# Nanobody side chains against a Thermomonosporaceae metalloprotease

An arginine on a helix is the landmark of this site on a Thermomonosporaceae metalloprotease. The starting nanobody hydrogen-bonds to it through the CDR3 backbone and also touches neighbouring target loops. All structures and outcomes here are computed rather than measured, with each substitution's effect deduced from how favourably a model rates the predicted interface.

Target sequence, possibly a single domain: MTQDYGPLDPLYEAVRARAPQVEAARVHCGLTTEAERNEPMQYVRVSYRTNGPRRVVWDTSLGAYRWDSGPHSGVQLGPDADVAAVRIAHALGASFAPAPAAE

Starting nanobody: QVQLVESGGGLVQAGDSLRLSCAASGLISSIDYMGWFRQAPGREREFVASISWATGKTYGTDSVKGRFAISRDNAKNTMYLQMNSLKPEDTAVYYCAAMRLRGLLEVEWYWGQGTQVTVSS

Predicted starting complex, target first:
């Protein structure tokens, strides 16, 4: 069965392309993790060296990516996955690659 | 110092169309995205659609997919929301918003006062 991560899929791909040093994973919290109420159902988990892991979610009420944990929790990352990926890399102190040519 | 003024709301019947406008003024050269949000009575404000001011790339929610189209006119500093095939569940106050990304860690939001859209069945 394939998980539908919605806008988190393009974010995950953008982090891999723009911030290859950042460890990233898509996470889905199933029914068996409902006891962990302070964790969203779906997010991208990011970390770099000693920074993280931290959660990034899609905020449906704002139509934008948002930090969900860490020192920038609540800070918006914008609606574009490539822009968000660069801001994630910066927040973690990681290098980032130039934007892909097409698209 | 960005001011946003919405217009074009009103009372219509299901199946009708409306076009909302949002005129921006002030320090608009620093705006990265503009968008539309809506809030129905007793519900949280929800995202409808947004557009990158520099590139024209659009972002939208699935619930209005295929019925609403966001656009911009850079010469008039105006954003539009074309709403087609309106349904009673589209009834809400529609807000224009602008977002400025300040560097890599900060965000500023600017909001209009809203315009009422009422769709009767």
């Amino acid at each position: 069965m394939t998980q539908d991560y919605g806008p988190l899929d393009p974010l995950y791909e953008a982090v891999r392309a723009r911030a290859p040093q950042v460890e990233a994973a898509r996470v889905h919290c199933g029914l068996t993790t409902e006891a962990e109420r302070n964790e969203p159902m779906q997010y991208v988990r990011v970390s770099y060296r000693t920074n993280g892991p931290r959660r990034v979610v899609w905020d449906t009420s704002l139509g934008a990516y948002r930090w969900d944990s860490g020192p920038h929790s609540g800070v918006q990352l914008g609606p574009d996955a490539d822009v968000a990926a660069v801001r994630i890399a910066h927040a973690l102190g990681a290098s980032f690659a130039p934007a892909p040519a097409a698209e | 110092q960005v001011q946003l003024v919405e217009s074009g709301g009103g009372l219509v019947q299901a199946g009708d169309s409306l076009r909302l406008s949002c005129a921006a003024s002030g320090l608009i050269s620093s705006i990265d995205y503009m968008g539309w949000f809506r809030q129905a009575p007793g519900r949280e404000r929800e995202f409808v659609a947004s557009i990158s001011w520099a590139t024209g790339k659009t972002y939208g929610t699935d619930s209005v997919k295929g019925r609403f189209a966001i656009s911009r006119d850079n010469a008039k500093n105006t954003m539009y929301l074309q709403m087609n095939s309106l349904k009673p569940e589209d009834t809400a106050v529609y807000y224009c918003a602008a977002m400025r990304l300040r560097g890599l860690l900060e965000v500023e939001w600017y909001w209009g006062q809203g315009t009422q859209v009422t769709v009767s069945s």

Numbering is sequential along each chain and follows no antibody scheme. Each candidate is compared with the baseline, the best design up to that point.

## CDR1 and the middle of CDR3

With glycine in place of the binder's Tyr33, predicted affinity falls. The tyrosine in CDR1 rests against target Pro79, and without it the complex cannot be modelled reliably. Presumably the proline needs a side chain to lean on.

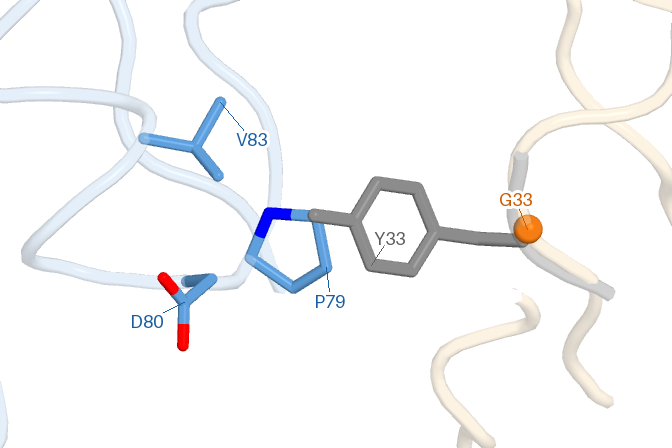
Glycine in place of Tyr33, overlaid on the baseline pose near target Pro79, Asp80 and Val83, with the old side chain gray, the new residue orange and the target blue. Only one of the repeated predictions is pictured each time, with dashes for its possible hydrogen bonds; the text counts only contacts that most of the models share.

Tryptophan in place of the binder's Leu104 makes predicted binding stronger. The leucine touches only target His90. Tryptophan spreads across Val86, Arg87, His90 and Phe96, hydrogen-bonds to His90 and adds a backbone hydrogen bond to Arg87. A broad ring with a hydrogen-bond donor seems suited to this partly polar helix face. This candidate becomes the baseline.

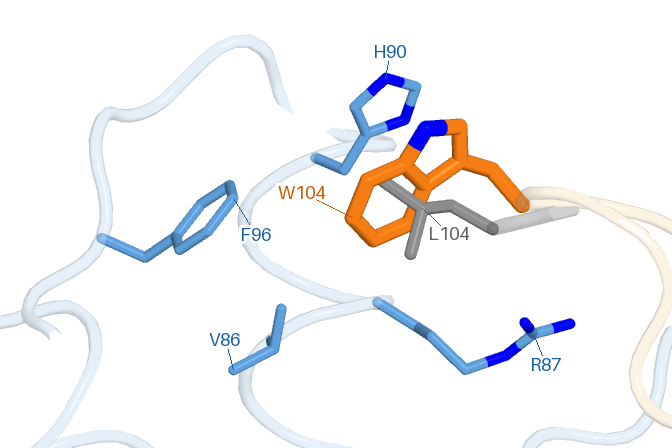
Tryptophan in place of Leu104, beside target Val86, Arg87, His90 and Phe96.

Predicted affinity decreases sharply with proline in place of the binder's Gly103. The glycine backbone hydrogen-bonds to target Arg87, whereas the proline candidate has no dependable binding position. Proline restricts backbone angles, so it may prevent the turn this loop needs.

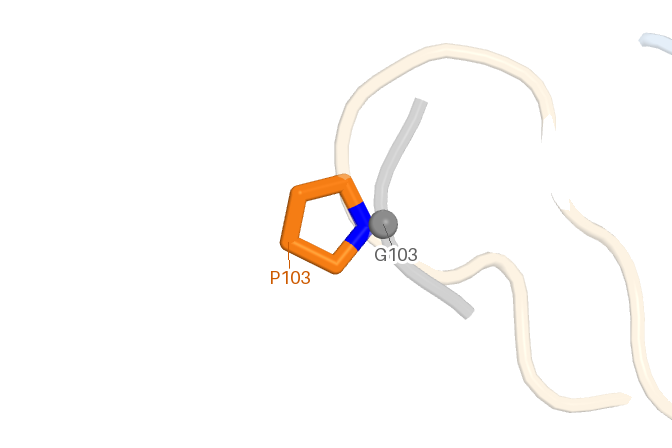
Proline in place of Gly103, with no target residue near enough to show.

For glycine in place of the binder's Leu105, predicted binding is much weaker. Leucine lies against target His72, and the placement of the nanobody becomes uncertain without it. The substitution probably both removes useful nonpolar surface and loosens CDR3.

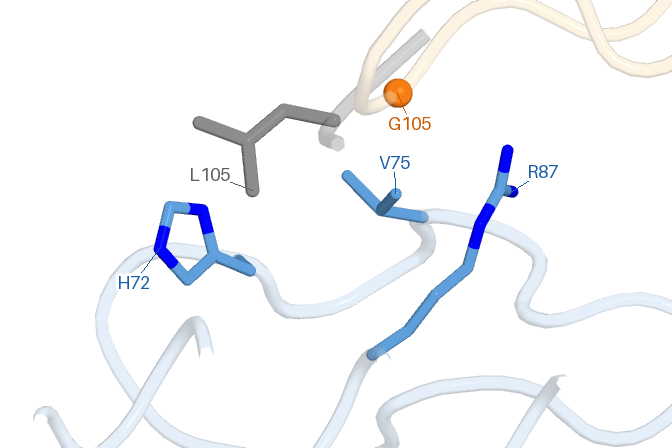
Glycine in place of Leu105, near target His72, Val75 and Arg87.

Glutamine in place of the binder's Tyr33 brings a large fall in predicted affinity. In this baseline the tyrosine covers target Pro79 and Asp80, while glutamine yields no trustworthy arrangement. A flexible, polar amide may be a poor partner for the proline ring.

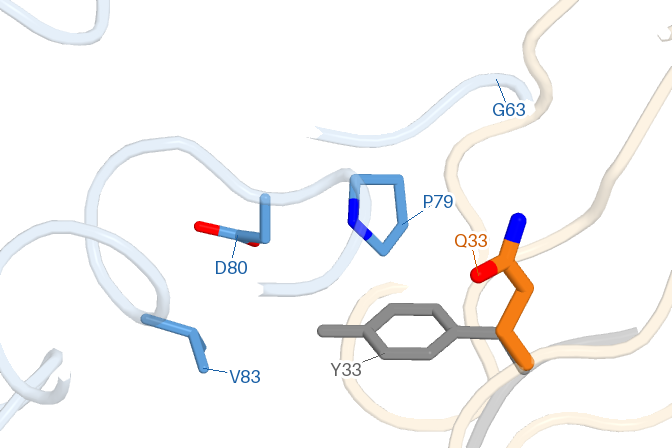
Glutamine in place of Tyr33, near target Gly63, Pro79, Asp80 and Val83.

When the candidate carries glycine in place of Trp104, predicted affinity falls steeply. The ring that covers the target helix and bonds to His90 is gone, and the model cannot settle on a complex. This supports reading the tryptophan as an anchor.

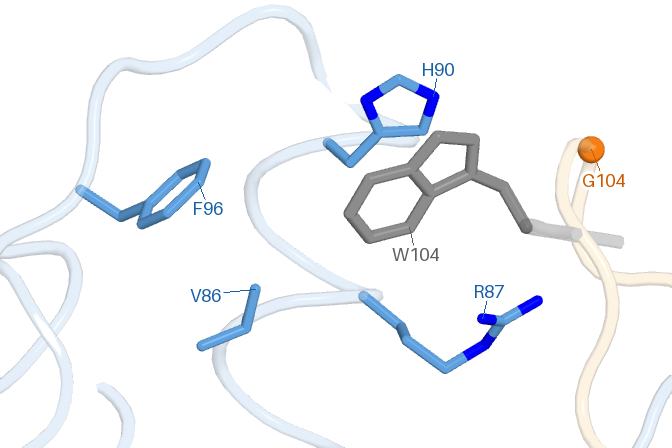
Glycine in place of Trp104, facing target Val86, Arg87, His90 and Phe96.

## The CDRs around the target's Pro79 and Arg87

Asparagine in place of the binder's Tyr59 leaves predicted binding weaker. This CDR2 tyrosine lies against target Pro79 and Asp80 and hydrogen-bonds to the aspartate. Asparagine only grazes Trp58 and Pro79. It can form hydrogen bonds too, but apparently lacks the reach and surface.

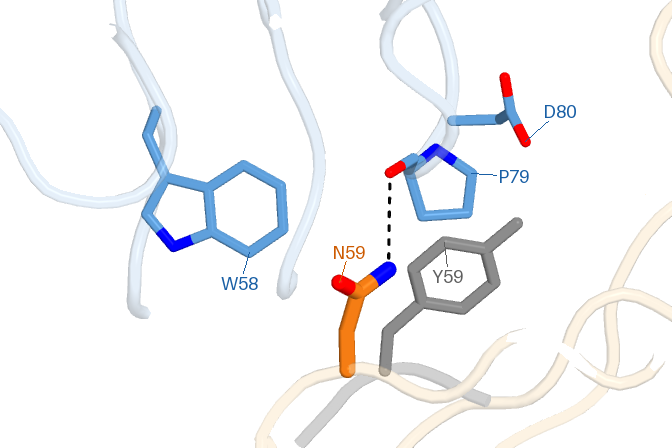
Asparagine in place of Tyr59, near target Trp58, Pro79 and Asp80.

Predicted affinity decreases with threonine in place of the binder's Leu101. Leucine sits against target Arg87, which the shorter threonine scarcely reaches. The nanobody also shifts: its Tyr33 gains contact with target Leu62 and its Phe47 with Ser61, but its Lys57 loses a salt bridge to Asp80 and its Tyr59 loses the Pro79 contact and Asp80 hydrogen bond. Leucine may therefore help set the binding orientation.

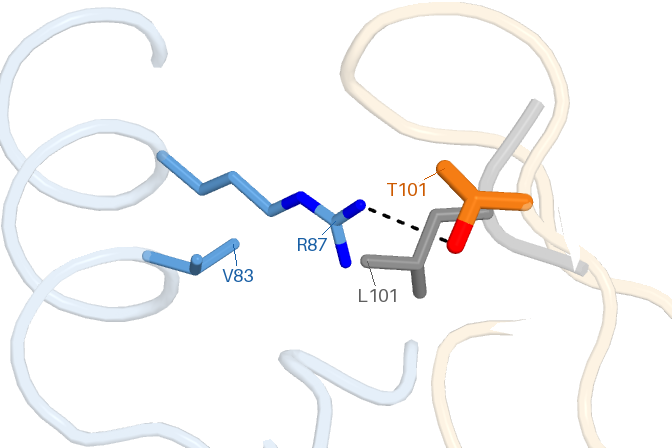
Threonine in place of Leu101, near target Val83 and Arg87.

With arginine in place of the binder's Tyr33, predicted binding is far weaker. Target Asp80 might look like a partner for a positive charge, yet no credible complex emerges. A long, charged side chain seems unable to replace the ring over Pro79.

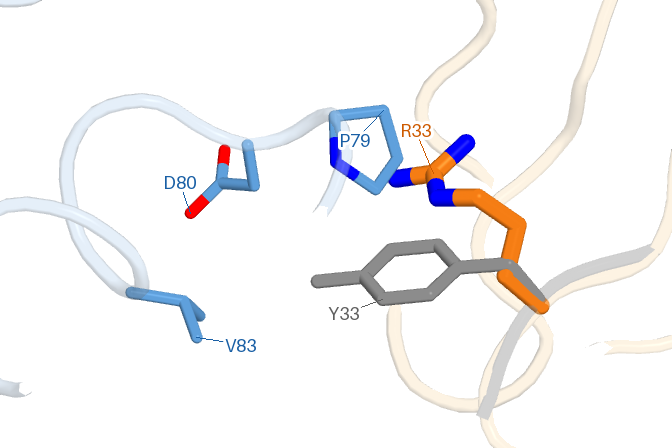
Arginine in place of Tyr33, overlaid on the baseline pose near target Pro79, Asp80 and Val83.

Phenylalanine in place of the binder's Tyr33 produces a large decrease in predicted affinity. The ring still meets target Pro79 and Asp80, although the binder's Lys57 salt bridge to Asp80 and its Leu101 contact with Arg87 disappear. The contacts do not reveal why removing a hydroxyl costs so much.

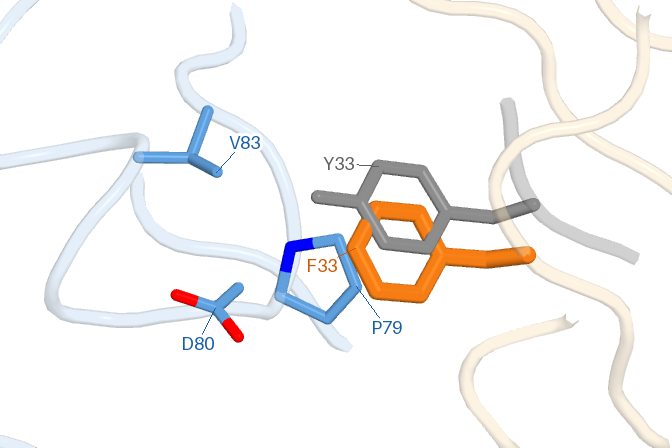
Phenylalanine in place of Tyr33, beside target Pro79, Asp80 and Val83.

Predicted affinity falls a long way with phenylalanine in place of the binder's Gly103. The backbone hydrogen bond to target Arg87 survives and the ring gains no partner, so contacts alone do not explain this. Together with the proline result, it suggests that the loop depends on glycine's conformational freedom.

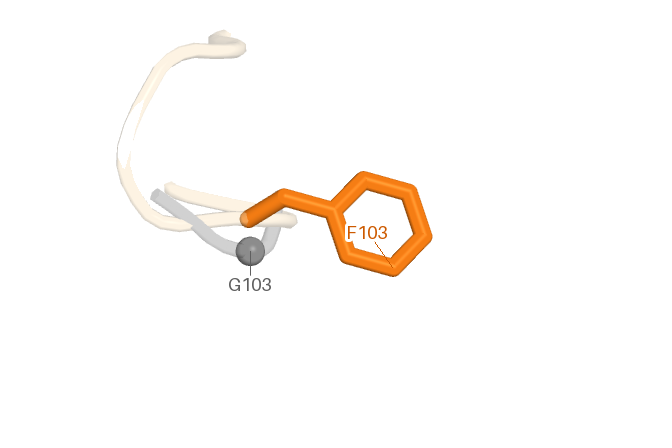
Phenylalanine in place of Gly103, with no target residue within drawing range.

## CDR3 at the target's histidines

With phenylalanine in place of the binder's Leu105, predicted affinity rises. Leucine touches target His72 alone, while phenylalanine also reaches His90 and Ala91, and the binder's Met99 picks up target Gln76. The larger, flat side chain appears to bridge the His72 loop and the helix. It is carried forward into the baseline alongside Trp104.

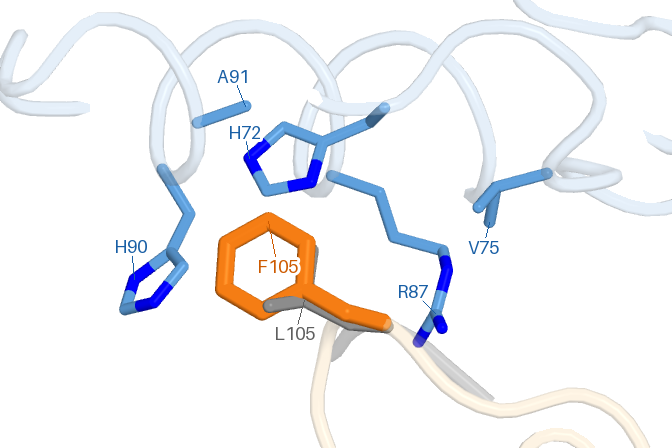
Phenylalanine in place of Leu105, among target His72, Val75, Arg87, His90 and Ala91.

Alanine in place of the binder's Phe105 makes predicted binding much weaker. Its methyl group merely brushes target His72, Val75 and Arg87, and the Met99 contact with Gln76 is lost. The series of glycine, alanine, leucine and phenylalanine suggests that this space rewards nonpolar bulk.

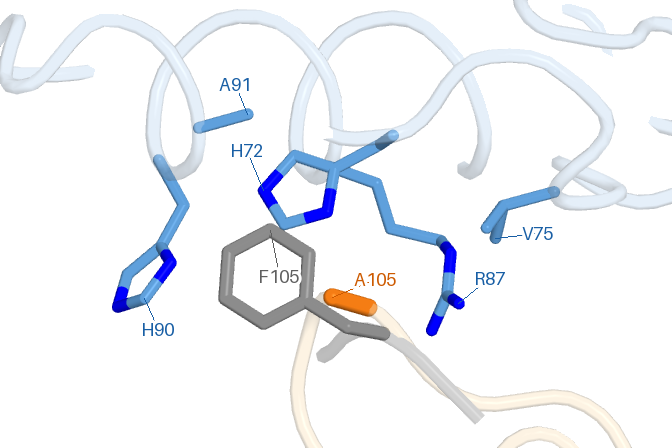
Alanine in place of Phe105, among target His72, Val75, Arg87, His90 and Ala91.

## Along the target loop from Gln76 to Asp80

Predicted affinity decreases for methionine in place of the binder's Tyr59. Methionine keeps the contact with target Pro79 but loses both the contact and the hydrogen bond with Asp80, while the binder's Met99 trades Gln76 for Pro79. A nonpolar chain seems to supply only part of what tyrosine offers.

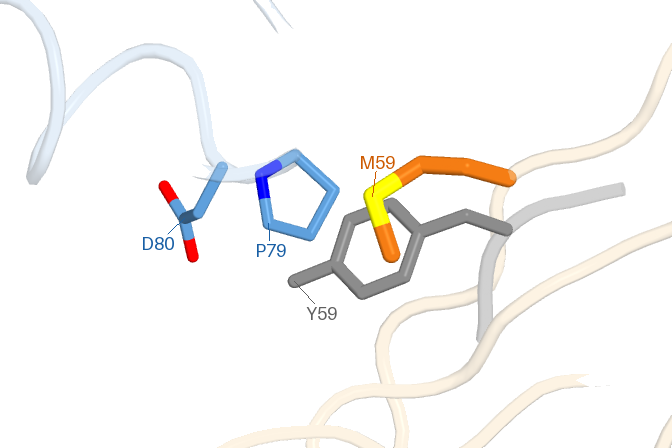
Methionine in place of Tyr59, near target Pro79 and Asp80.

Threonine in place of the binder's Val107 leaves predicted affinity essentially unchanged. These similarly shaped residues both lie against target Gln76, so a hydroxyl seems tolerable here. The binder's Met99 and Trp109 lose their hold on Gln76, while Trp109 gains target Leu62. The baseline keeps valine.

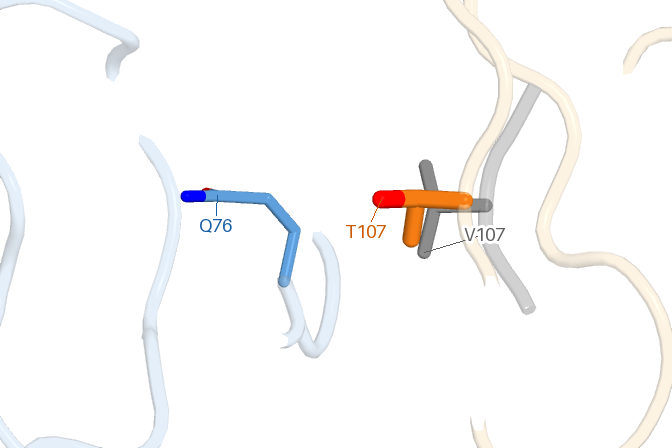
Threonine in place of Val107, beside target Gln76.

Given lysine in place of the binder's Tyr33, predicted affinity falls heavily. Tyrosine's contacts with target Pro79 and Asp80 give way to an unreliable model of the complex. As with arginine, the nearby aspartate does not appear to make a positive charge worthwhile.

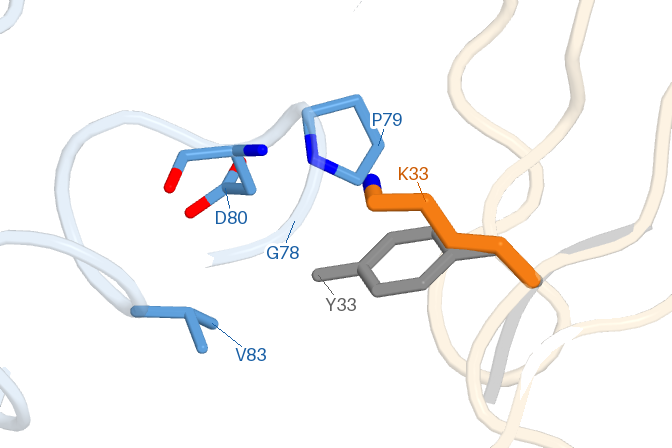
Lysine in place of Tyr33, overlaid on the baseline pose near target Gly78, Pro79, Asp80 and Val83.

Predicted binding is weaker with serine in place of the binder's Tyr59. Serine leaves target Pro79 and Asp80 behind and only skims Trp58, and Met99 of the binder loses Gln76. A hydroxyl probably achieves little without the ring that carries it to the target.

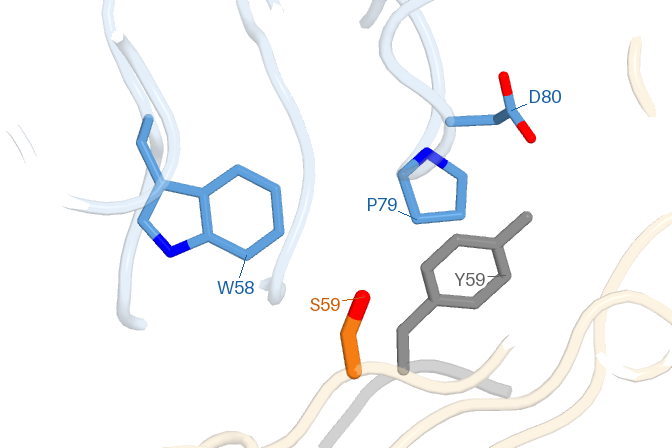
Serine in place of Tyr59, near target Trp58, Pro79 and Asp80.

With leucine in place of the binder's Tyr33, predicted affinity increases. Leucine keeps target Pro79 and gives up Asp80. The binder's Ser50 now hydrogen-bonds to the backbone of target Leu62, its Ser52 meets Pro79 and its Phe47 meets Ser61. In exchange, its Phe37 loses Leu62, Phe47 loses Gly63 and Lys57 loses the Asp80 salt bridge. A compact, nonpolar side chain may cover the proline while letting CDR2 settle closer. This substitution joins the baseline.

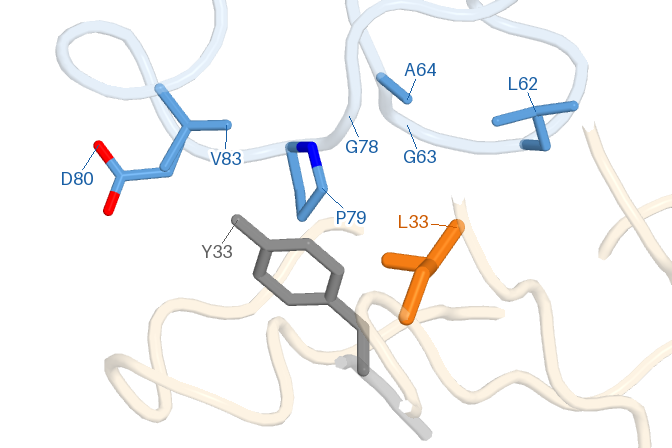
Leucine in place of Tyr33, near target Leu62, Gly63, Pro79, Asp80 and Val83.

## What the site asks of a binder

The best design combines Leu33, Trp104 and Phe105. Its modelled interface is confident, and its predicted binding is much stronger than the starting nanobody's.

Final nanobody: QVQLVESGGGLVQAGDSLRLSCAASGLISSIDLMGWFRQAPGREREFVASISWATGKTYGTDSVKGRFAISRDNAKNTMYLQMNSLKPEDTAVYYCAAMRLRGWFEVEWYWGQGTQVTVSS

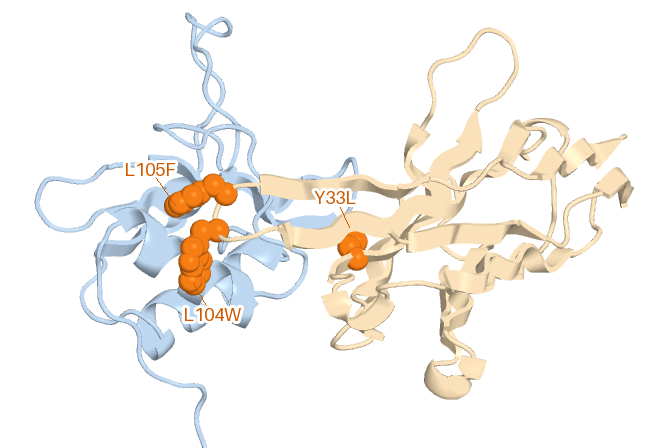
The final complex, with the target pale blue, the binder pale orange and the side chains that differ from the start as orange spheres.

The predictions favor large aromatics in CDR3: tryptophan at binder position 104 against target Val86, Arg87 and His90, and phenylalanine at 105 between His72 and the helix. Around them, they favor glycine at 103, whose backbone bonds to Arg87, and leucine at 101 against the same arginine. Position 107 accepts valine or threonine.

Over target Pro79, the preferred residue at binder position 33 is leucine, followed by tyrosine. Tyrosine is also favored at 59, although it finally rests on target Trp58, Thr60 and Gly63, so its earlier bond to Asp80 appears dispensable, as does the binder's Lys57 salt bridge.

The predictions argue against small residues at 104 and 105, proline or phenylalanine at 103, threonine at 101, and asparagine, methionine or serine at 59. At 33, they disfavor glycine, glutamine, positive charges and even phenylalanine, so that position seems to need the right shape as well as nonpolar surface.